The starting design is a 74-residue helical minibinder set against a SUF system NifU family Fe-S cluster assembly protein from Verrucomicrobiota. Every structure and binding effect described here is a computational prediction, not a measurement.

Target: MDDLSDLYQEIILAHNKRPRNSEPLDPCTCSADGSNPLCGDKLTVYVRKSDNTLDEVACETDGCAISRASGSIMTTMVSGKEIKEVQTLIDETKTLLTGDDEPEVDLVEQGDMAALIGVRKFPARIKCATLAWHALEAAINGDDSTTTE

Starting design: GREEKKEEMKRLARRYKRRGPLRMKPYLDRILELIEEGSEEAYEEIEEILKKMKEEGADLASALLKKILEEVLQ

Folding the sequences together gives this model.
């Protein structure tokens, strides 16, 4: 139990020290801005997609450690996958981070997002953790922006 | 025992392959092969692959597999 808690903290730190896919894509097919006015988090998700696939995803963040880690992790989890699979992952991740009950899913299958499960105890942190996923969904849907408020 | 820990490593690698980053699939496939080989050299190669996975954003899977590998090597 203590090992998992320490591991989760290390994962968050690693994604903050070296955010993956953190620079804008050029060219990109679509993009969306995300904002969380309560924390001052801002980010932009860039997507290069083909008909059924998210070929590459990047997330440029200006915000707290949680939003930066979530954006970094999101890009690693979704890049290269089919859009239908990505939409399922978006929905599952939102449920993971916002659920009141213990998650029913295999936490290993959630990848590094499992490290952020502790945000469920802190409602303001939930919005930090989900912002990148909402912005990804907005970009896929052709919307220019999303906000937690 | 050792064989149970090797099976645990395989199960974890397969679970991560299912929903994890696509870039990790070749690493996880190689790890699965190396577990089957079971030589000391194979385990050294697994450790190097785990370092690469961590560098490329698969920190949880790398850490959990490393933990089980350390138990196999005891």
């Amino acid at each position: 139990m203590d090992d998992l808690s320490d591991l989760y903290q290390e994962i968050i730190l690693a994604h903050n020290k070296r955010p993956r896919n953190s620079e804008p894509l050029d060219p990109c097919t679509c993009s969306a801005d995300g904002s969380n006015p309560l924390c001052g988090d801002k980010l932009t998700v860039y997507v290069r997609k083909s008909d059924n696939t998210l070929d590459e995803v990047a997330c440029e963040t200006d915000g707290c450690a949680i939003s930066r880690a979530s954006g970094s992790i999101m890009t690693t989890m979704v890049s290269g996958k089919e859009i239908k699979e990505v939409q399922t992952l978006i929905d599952e991740t939102k449920t993971l981070l916002t659920g009141d009950d213990e998650p029913e899913v295999d936490l290993v299958e959630q990848g590094d997002m499992a490290a952020l499960i502790g945000v469920r105890k802190f409602p303001a942190r939930i919005k930090c953790a989900t912002l990148a996923w909402h912005a990804l969904e907005a970009a896929i849907n052709g919307d220019d922006s999303t906000t937690t408020e | 025992g050792r064989e149970e820990k090797k099976e645990e490593m395989k199960r974890l690698a397969r679970r991560y392959k299912r929903r994890g980053p696509l870039r990790m699939k070749p690493y996880l496939d190689r790890i699965l092969e190396l577990i089957e080989e079971g030589s000391e050299e194979a385990y050294e190669e697994i450790e190097e692959i785990l370092k690469k996975m961590k560098e490329e954003g698969a920190d949880l899977a790398s850490a959990l597999l490393k933990k089980i590998l350390e138990e196999v090597l005891q």

The binder's first helix lies along target V108 and E109, and the following loop meets target T76, M77 and K81. The end of helix 3 hydrogen-bonds to target R18 and R20, while helix 4 rests on target L7, I11, G111 and D112. This design is the initial lead, and each mutant is built from and compared with the current lead.

## Mutant 1: D59I

Binder D59, in helix 4, touches target I11 and makes a backbone hydrogen bond to D112, whose negative charge lies close to its own. Predicted affinity rises sharply with isoleucine, and this mutant becomes the lead. I59 keeps both contacts, so the gain probably comes from removing charge repulsion and giving I11 a nonpolar neighbour.

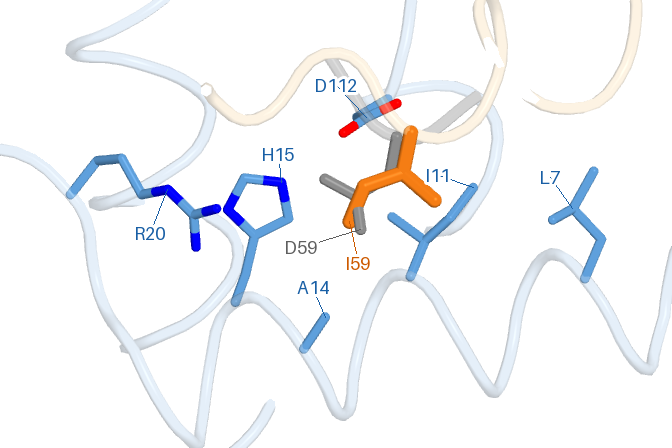
D59I near target I11 and D112, with the old side chain gray, the new one orange and target residues blue. Only one of the repeated predictions is pictured each time, with dashes for its possible hydrogen bonds; the text goes by what most predictions agree on, which may be fewer bonds.

## Mutant 2: R15L/L60V

In helix 1, binder R15 forms a salt bridge with target D106 and touches V108. In helix 4, L60 sits against target L7, I11 and G111. Predicted binding is much weaker. L15 loses the salt bridge, and the shorter V60 trades L7 and I11 for target L107. Either loss could be responsible.

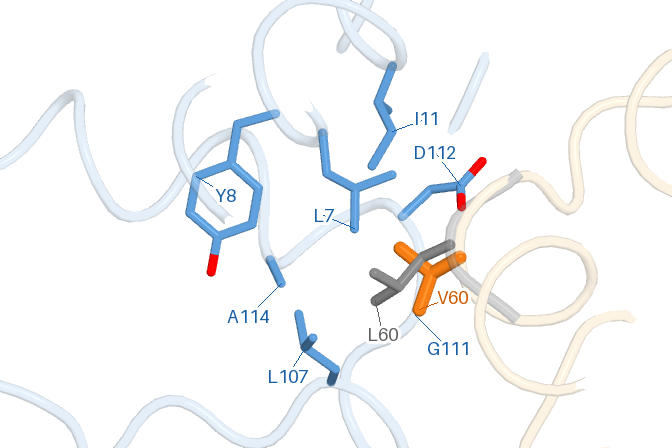
L60V among target L7, I11, L107 and G111.

## Mutant 3: R19P/L60F

Binder R19 ends helix 1, with a backbone hydrogen bond to target K81, a salt bridge to E92 and contact with E109. Replacing it along with L60 is predicted to be strongly deleterious. F60 reaches further across the target, to L4, Y8 and V108, but P19 only grazes K81. Proline is the likelier culprit, although the pair cannot establish that.

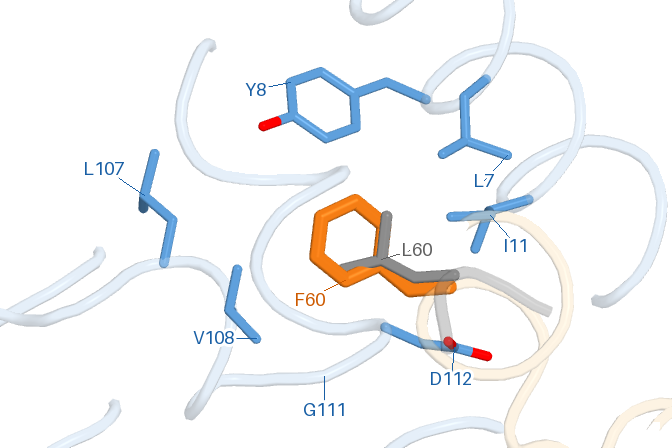
L60F beside target L7, Y8, I11 and V108.

## Mutant 4: L60T

Here binder L60 alone changes, putting a small polar group where leucine met target L7 and I11. Predicted affinity decreases. T60 adds hydrogen bonds to target G111 and D112 but leaves L7 and I11, suggesting that polar bonds do not make up for nonpolar bulk here.

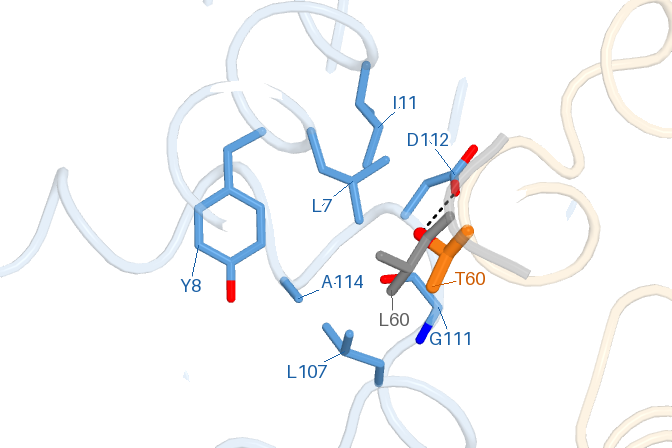
L60T with target I11, L107, G111 and D112.

## Mutant 5: G57Y/L60M

Binder G57, in the loop before helix 4, lightly brushes target H15, R20 and D112, while L60 fills the nearby nonpolar patch. The pair is predicted to impair binding severely. No reliable pose emerges, so contacts cannot explain the result, though the loop may need glycine's small size or flexibility.

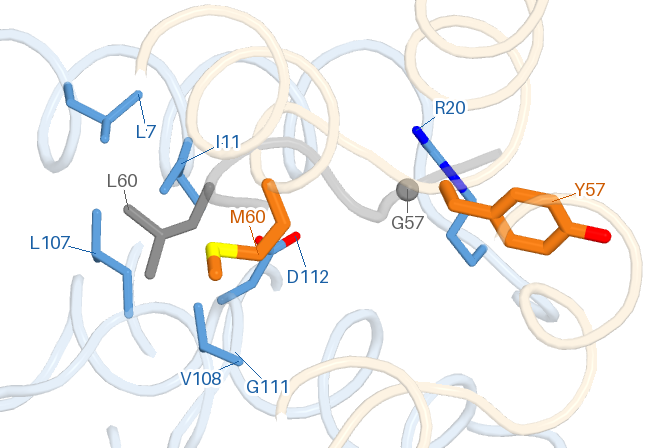
G57Y/L60M with target L7, I11, R20 and D112.

## Mutant 6: R19K/A63Y

Binder R19 pairs with target E92, and A63 in helix 4 touches target L7. These replacements are predicted to be beneficial, and both enter the lead. K19 keeps the backbone bond to target K81 and moves its salt bridge to D106. Y63 stays on L7, while binder L60 comes away from L7 and I11. The new charge pairing or the larger ring could account for the gain.

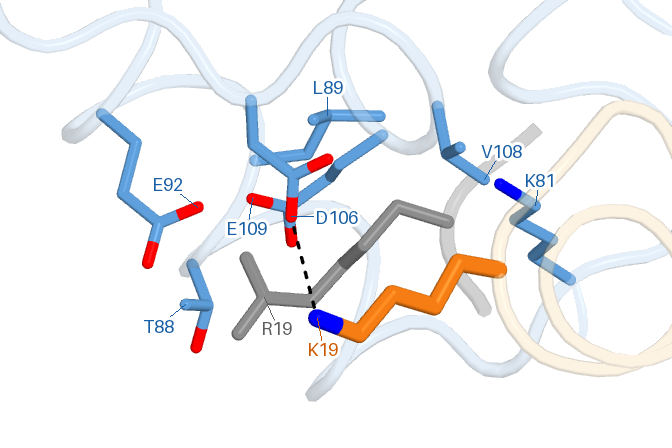
R19K among target K81, E92, D106 and E109.

## Mutant 7: E56R

Binder E56, ending helix 3, makes only glancing contact with target R20. Reversing its charge is predicted to be neutral, and the lead is unchanged. R56 merely skims target R20 and T76, so this side chain probably contributes little.

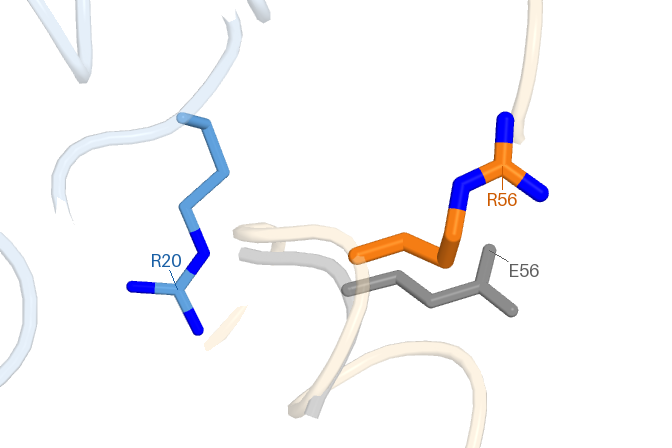
E56R next to target R20.

## Mutant 8: Y63R

Binder Y63 lies against target L7. With arginine in its place, predicted affinity falls. R63 still touches L7 and adds a salt bridge to target E10, but binder K19 loses its bridge to D106. An aromatic ring may suit the leucine better than a flexible, charged chain does.

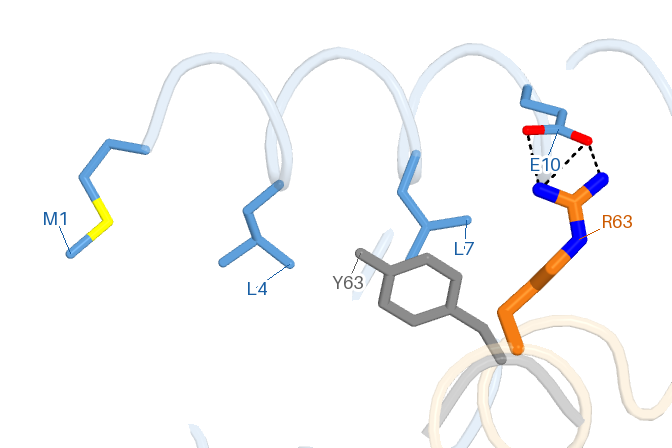
Y63R near target L4, L7 and E10.

## Mutant 9: E56H/L60P

Binder E56 borders target R20, while L60 now touches target L107 and G111 and makes a backbone hydrogen bond to D112. Predicted binding is far weaker. H56 has no stable contact, and P60 touches I11 and G111 but loses the D112 bond. Proline lacks a backbone NH, which plausibly explains much of the damage.

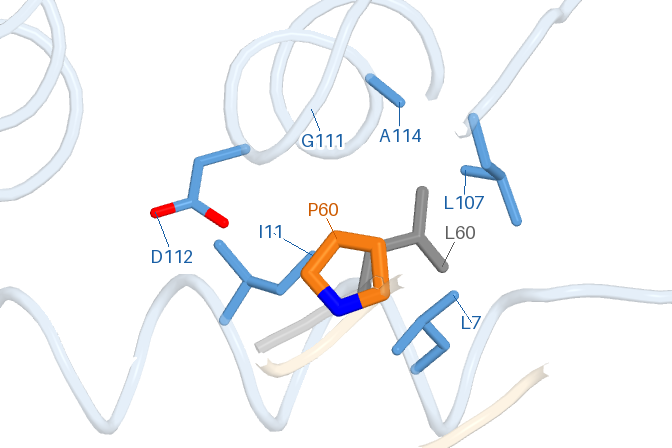
L60P beside target I11, G111 and D112.

## Mutant 10: Y16F/K67L

Binder Y16 in helix 1 rests on target V108, whereas K67 in helix 4 has no lasting partner. The combination is predicted to be deleterious. F16 still meets V108 and L67 stays unengaged, so their contacts offer no clear explanation.

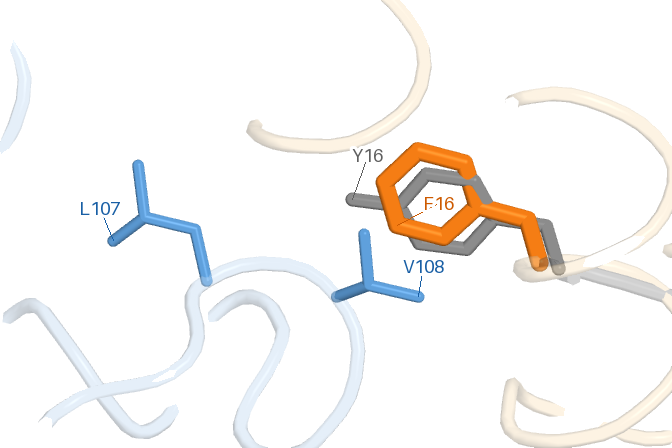
Y16F by target L107 and V108.

## Mutant 11: E56W/G57N

Binder E56 and G57 both lie at the fringe of target R20. Predicted affinity decreases steeply when the two are replaced. The binder shifts: W56 grazes target T76, N57 bonds to the backbone of target L107, and binder P21 and L22 lose their hold on T76 and G80. As in mutant 5, losing the glycine is a plausible but unisolated cause.

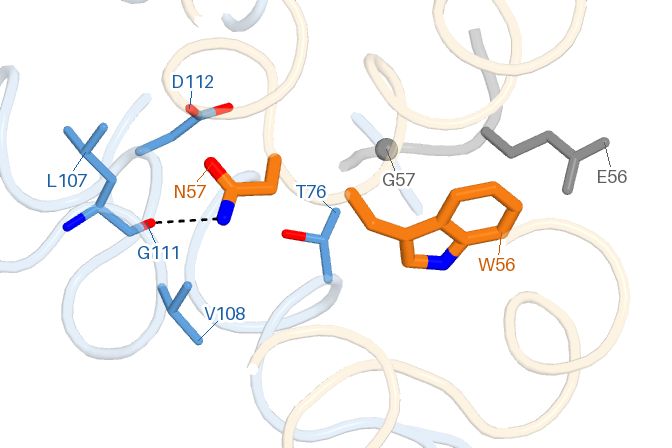
E56W/G57N near target T76 and L107, with the old binder overlaid on the new pose.

## Mutant 12: I59T/L64K

In helix 4, binder I59 covers target I11 and L64 just reaches target L107. This mutant is predicted to impair binding greatly. T59 retains the contacts of isoleucine, while K64 touches target V108 and pairs with D106, which binder K19 gives up. Added polarity beside I11 or competition between the lysines may be to blame.

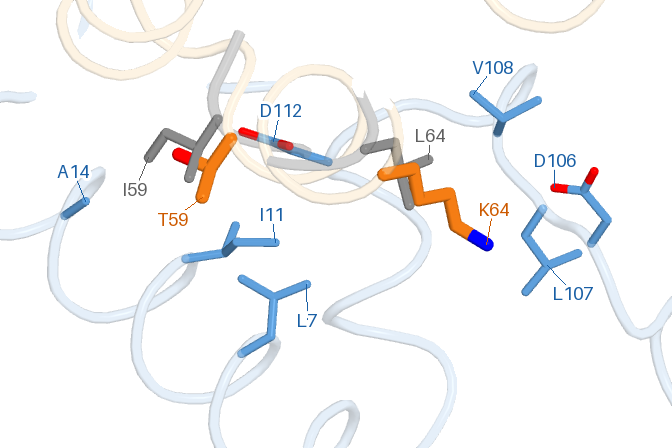
I59T/L64K with target I11, D106, V108 and D112.

## Mutant 13: L22H/R23F

At the start of helix 2, binder L22 contacts target G80 and K81, and R23 has no consistent partner. Predicted binding is stronger, making this the current lead. H22 keeps only G80 and F23 lightly brushes target T76, so the contacts do little to explain the gain or assign it to either replacement.

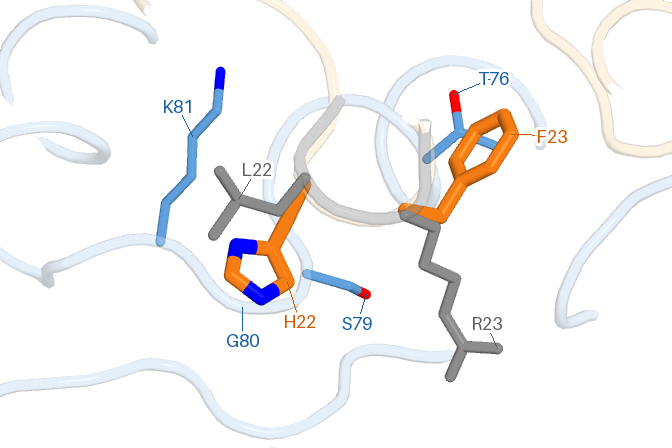
L22H/R23F near target T76, G80 and K81.

## Mutant 14: R18E/I59L

Binder R18 in helix 1 skims target E85, and I59 sits on target I11. Predicted affinity is essentially unchanged, and neither replacement is kept. E18 has no stable contact, while L59 preserves both the I11 contact and the backbone bond to D112. Either aliphatic side chain appears to serve.

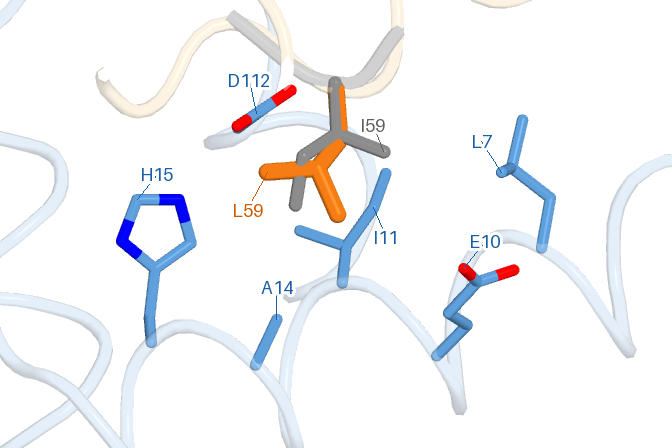
I59L beside target I11, A14 and D112.

## Mutant 15: R18E

Binder R18, at the edge of target E85, is now replaced alone. The effect is predicted to be neutral, so the lead stands. E18 remains peripheral, which suggests that I59L was also close to neutral in the previous mutant.

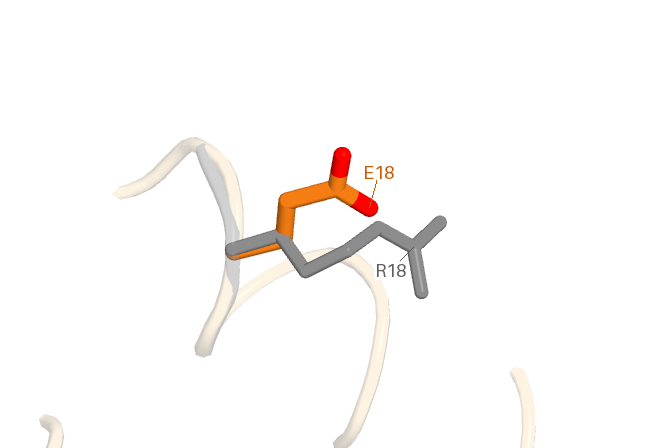
R18E, with no target residue near enough to draw.

## Mutant 16: E56D/L60F

In the current lead, binder E56 makes a backbone hydrogen bond to target R20, and L60 touches target L107 and G111. Predicted binding is about the same, and the pair is not carried forward. D56 keeps its bond, while F60 leaves L107 for target L7, Y8 and I11. Extra contacts need not raise predicted affinity, but the ring seems tolerated, pointing again to proline in mutant 3.

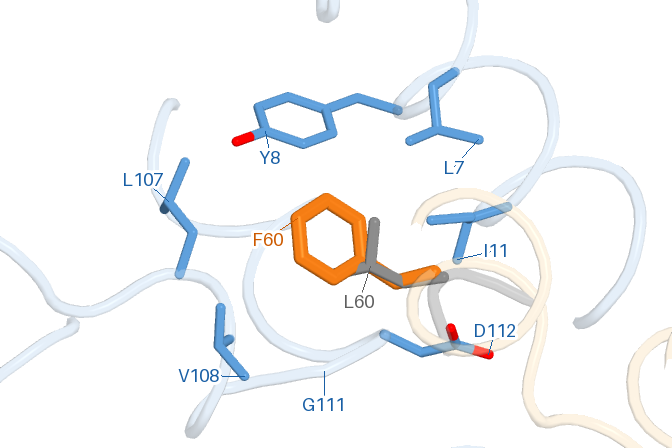
L60F among target L7, Y8, I11 and G111.

## Mutant 17: L60K/L64E

Two binder leucines become charged: L60, against target L107 and G111, and L64, now without a regular contact. Predicted affinity falls. K60 keeps the backbone bond to target D112 and reaches Y8 and A114, while E64 finds no partner. As with threonine, a polar group at position 60 may be costly, though E64 could contribute.

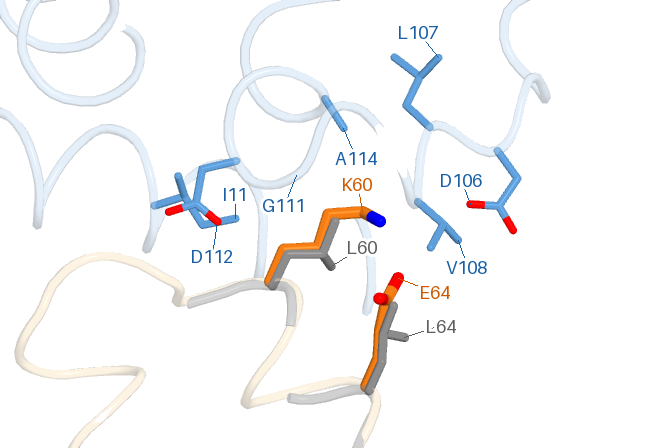
L60K/L64E near target L107, G111, D112 and A114.

## The final design

The best design carries R19K/L22H/R23F/D59I/A63Y. Its interface is modelled with confidence, and its predicted binding is much stronger than that of the start.

Final design: GREEKKEEMKRLARRYKRKGPHFMKPYLDRILELIEEGSEEAYEEIEEILKKMKEEGAILASYLLKKILEEVLQ

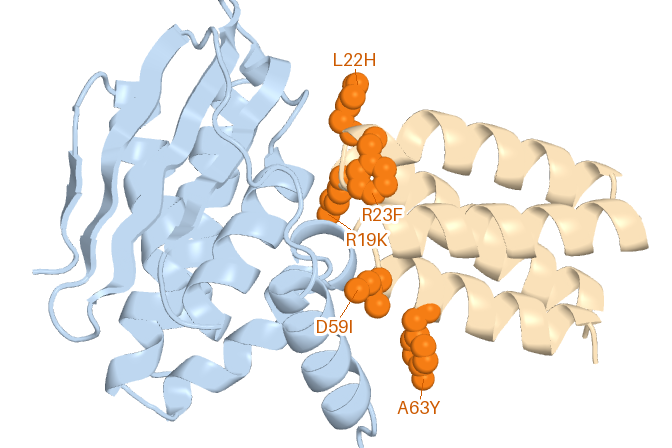
The final complex, with the target pale blue, the binder pale orange and side chains that differ from the start as orange spheres.

The predictions favor a largely nonpolar face on binder helix 4. That means isoleucine or leucine at 59 against target I11, leucine or phenylalanine at 60 by target G111, and tyrosine over arginine at 63 on target L7, with 59 and 60 keeping their backbone bonds to target D112.

Elsewhere, the favored design sets binder Y16 on target V108 and the positive R15 and K19 against target D106, with backbone bonds from binder 19 and 20 to target K81. Binder H22 and F23 are favored as a pair, while binder positions 18 and 56 tolerate charge reversal.

The predictions argue against an acid at binder position 59 and a small polar residue at 60. Less certainly, because these replacements came in pairs, they also disfavor proline at 19 or 60, charge at 60 or 64, and loss of the glycine at 57.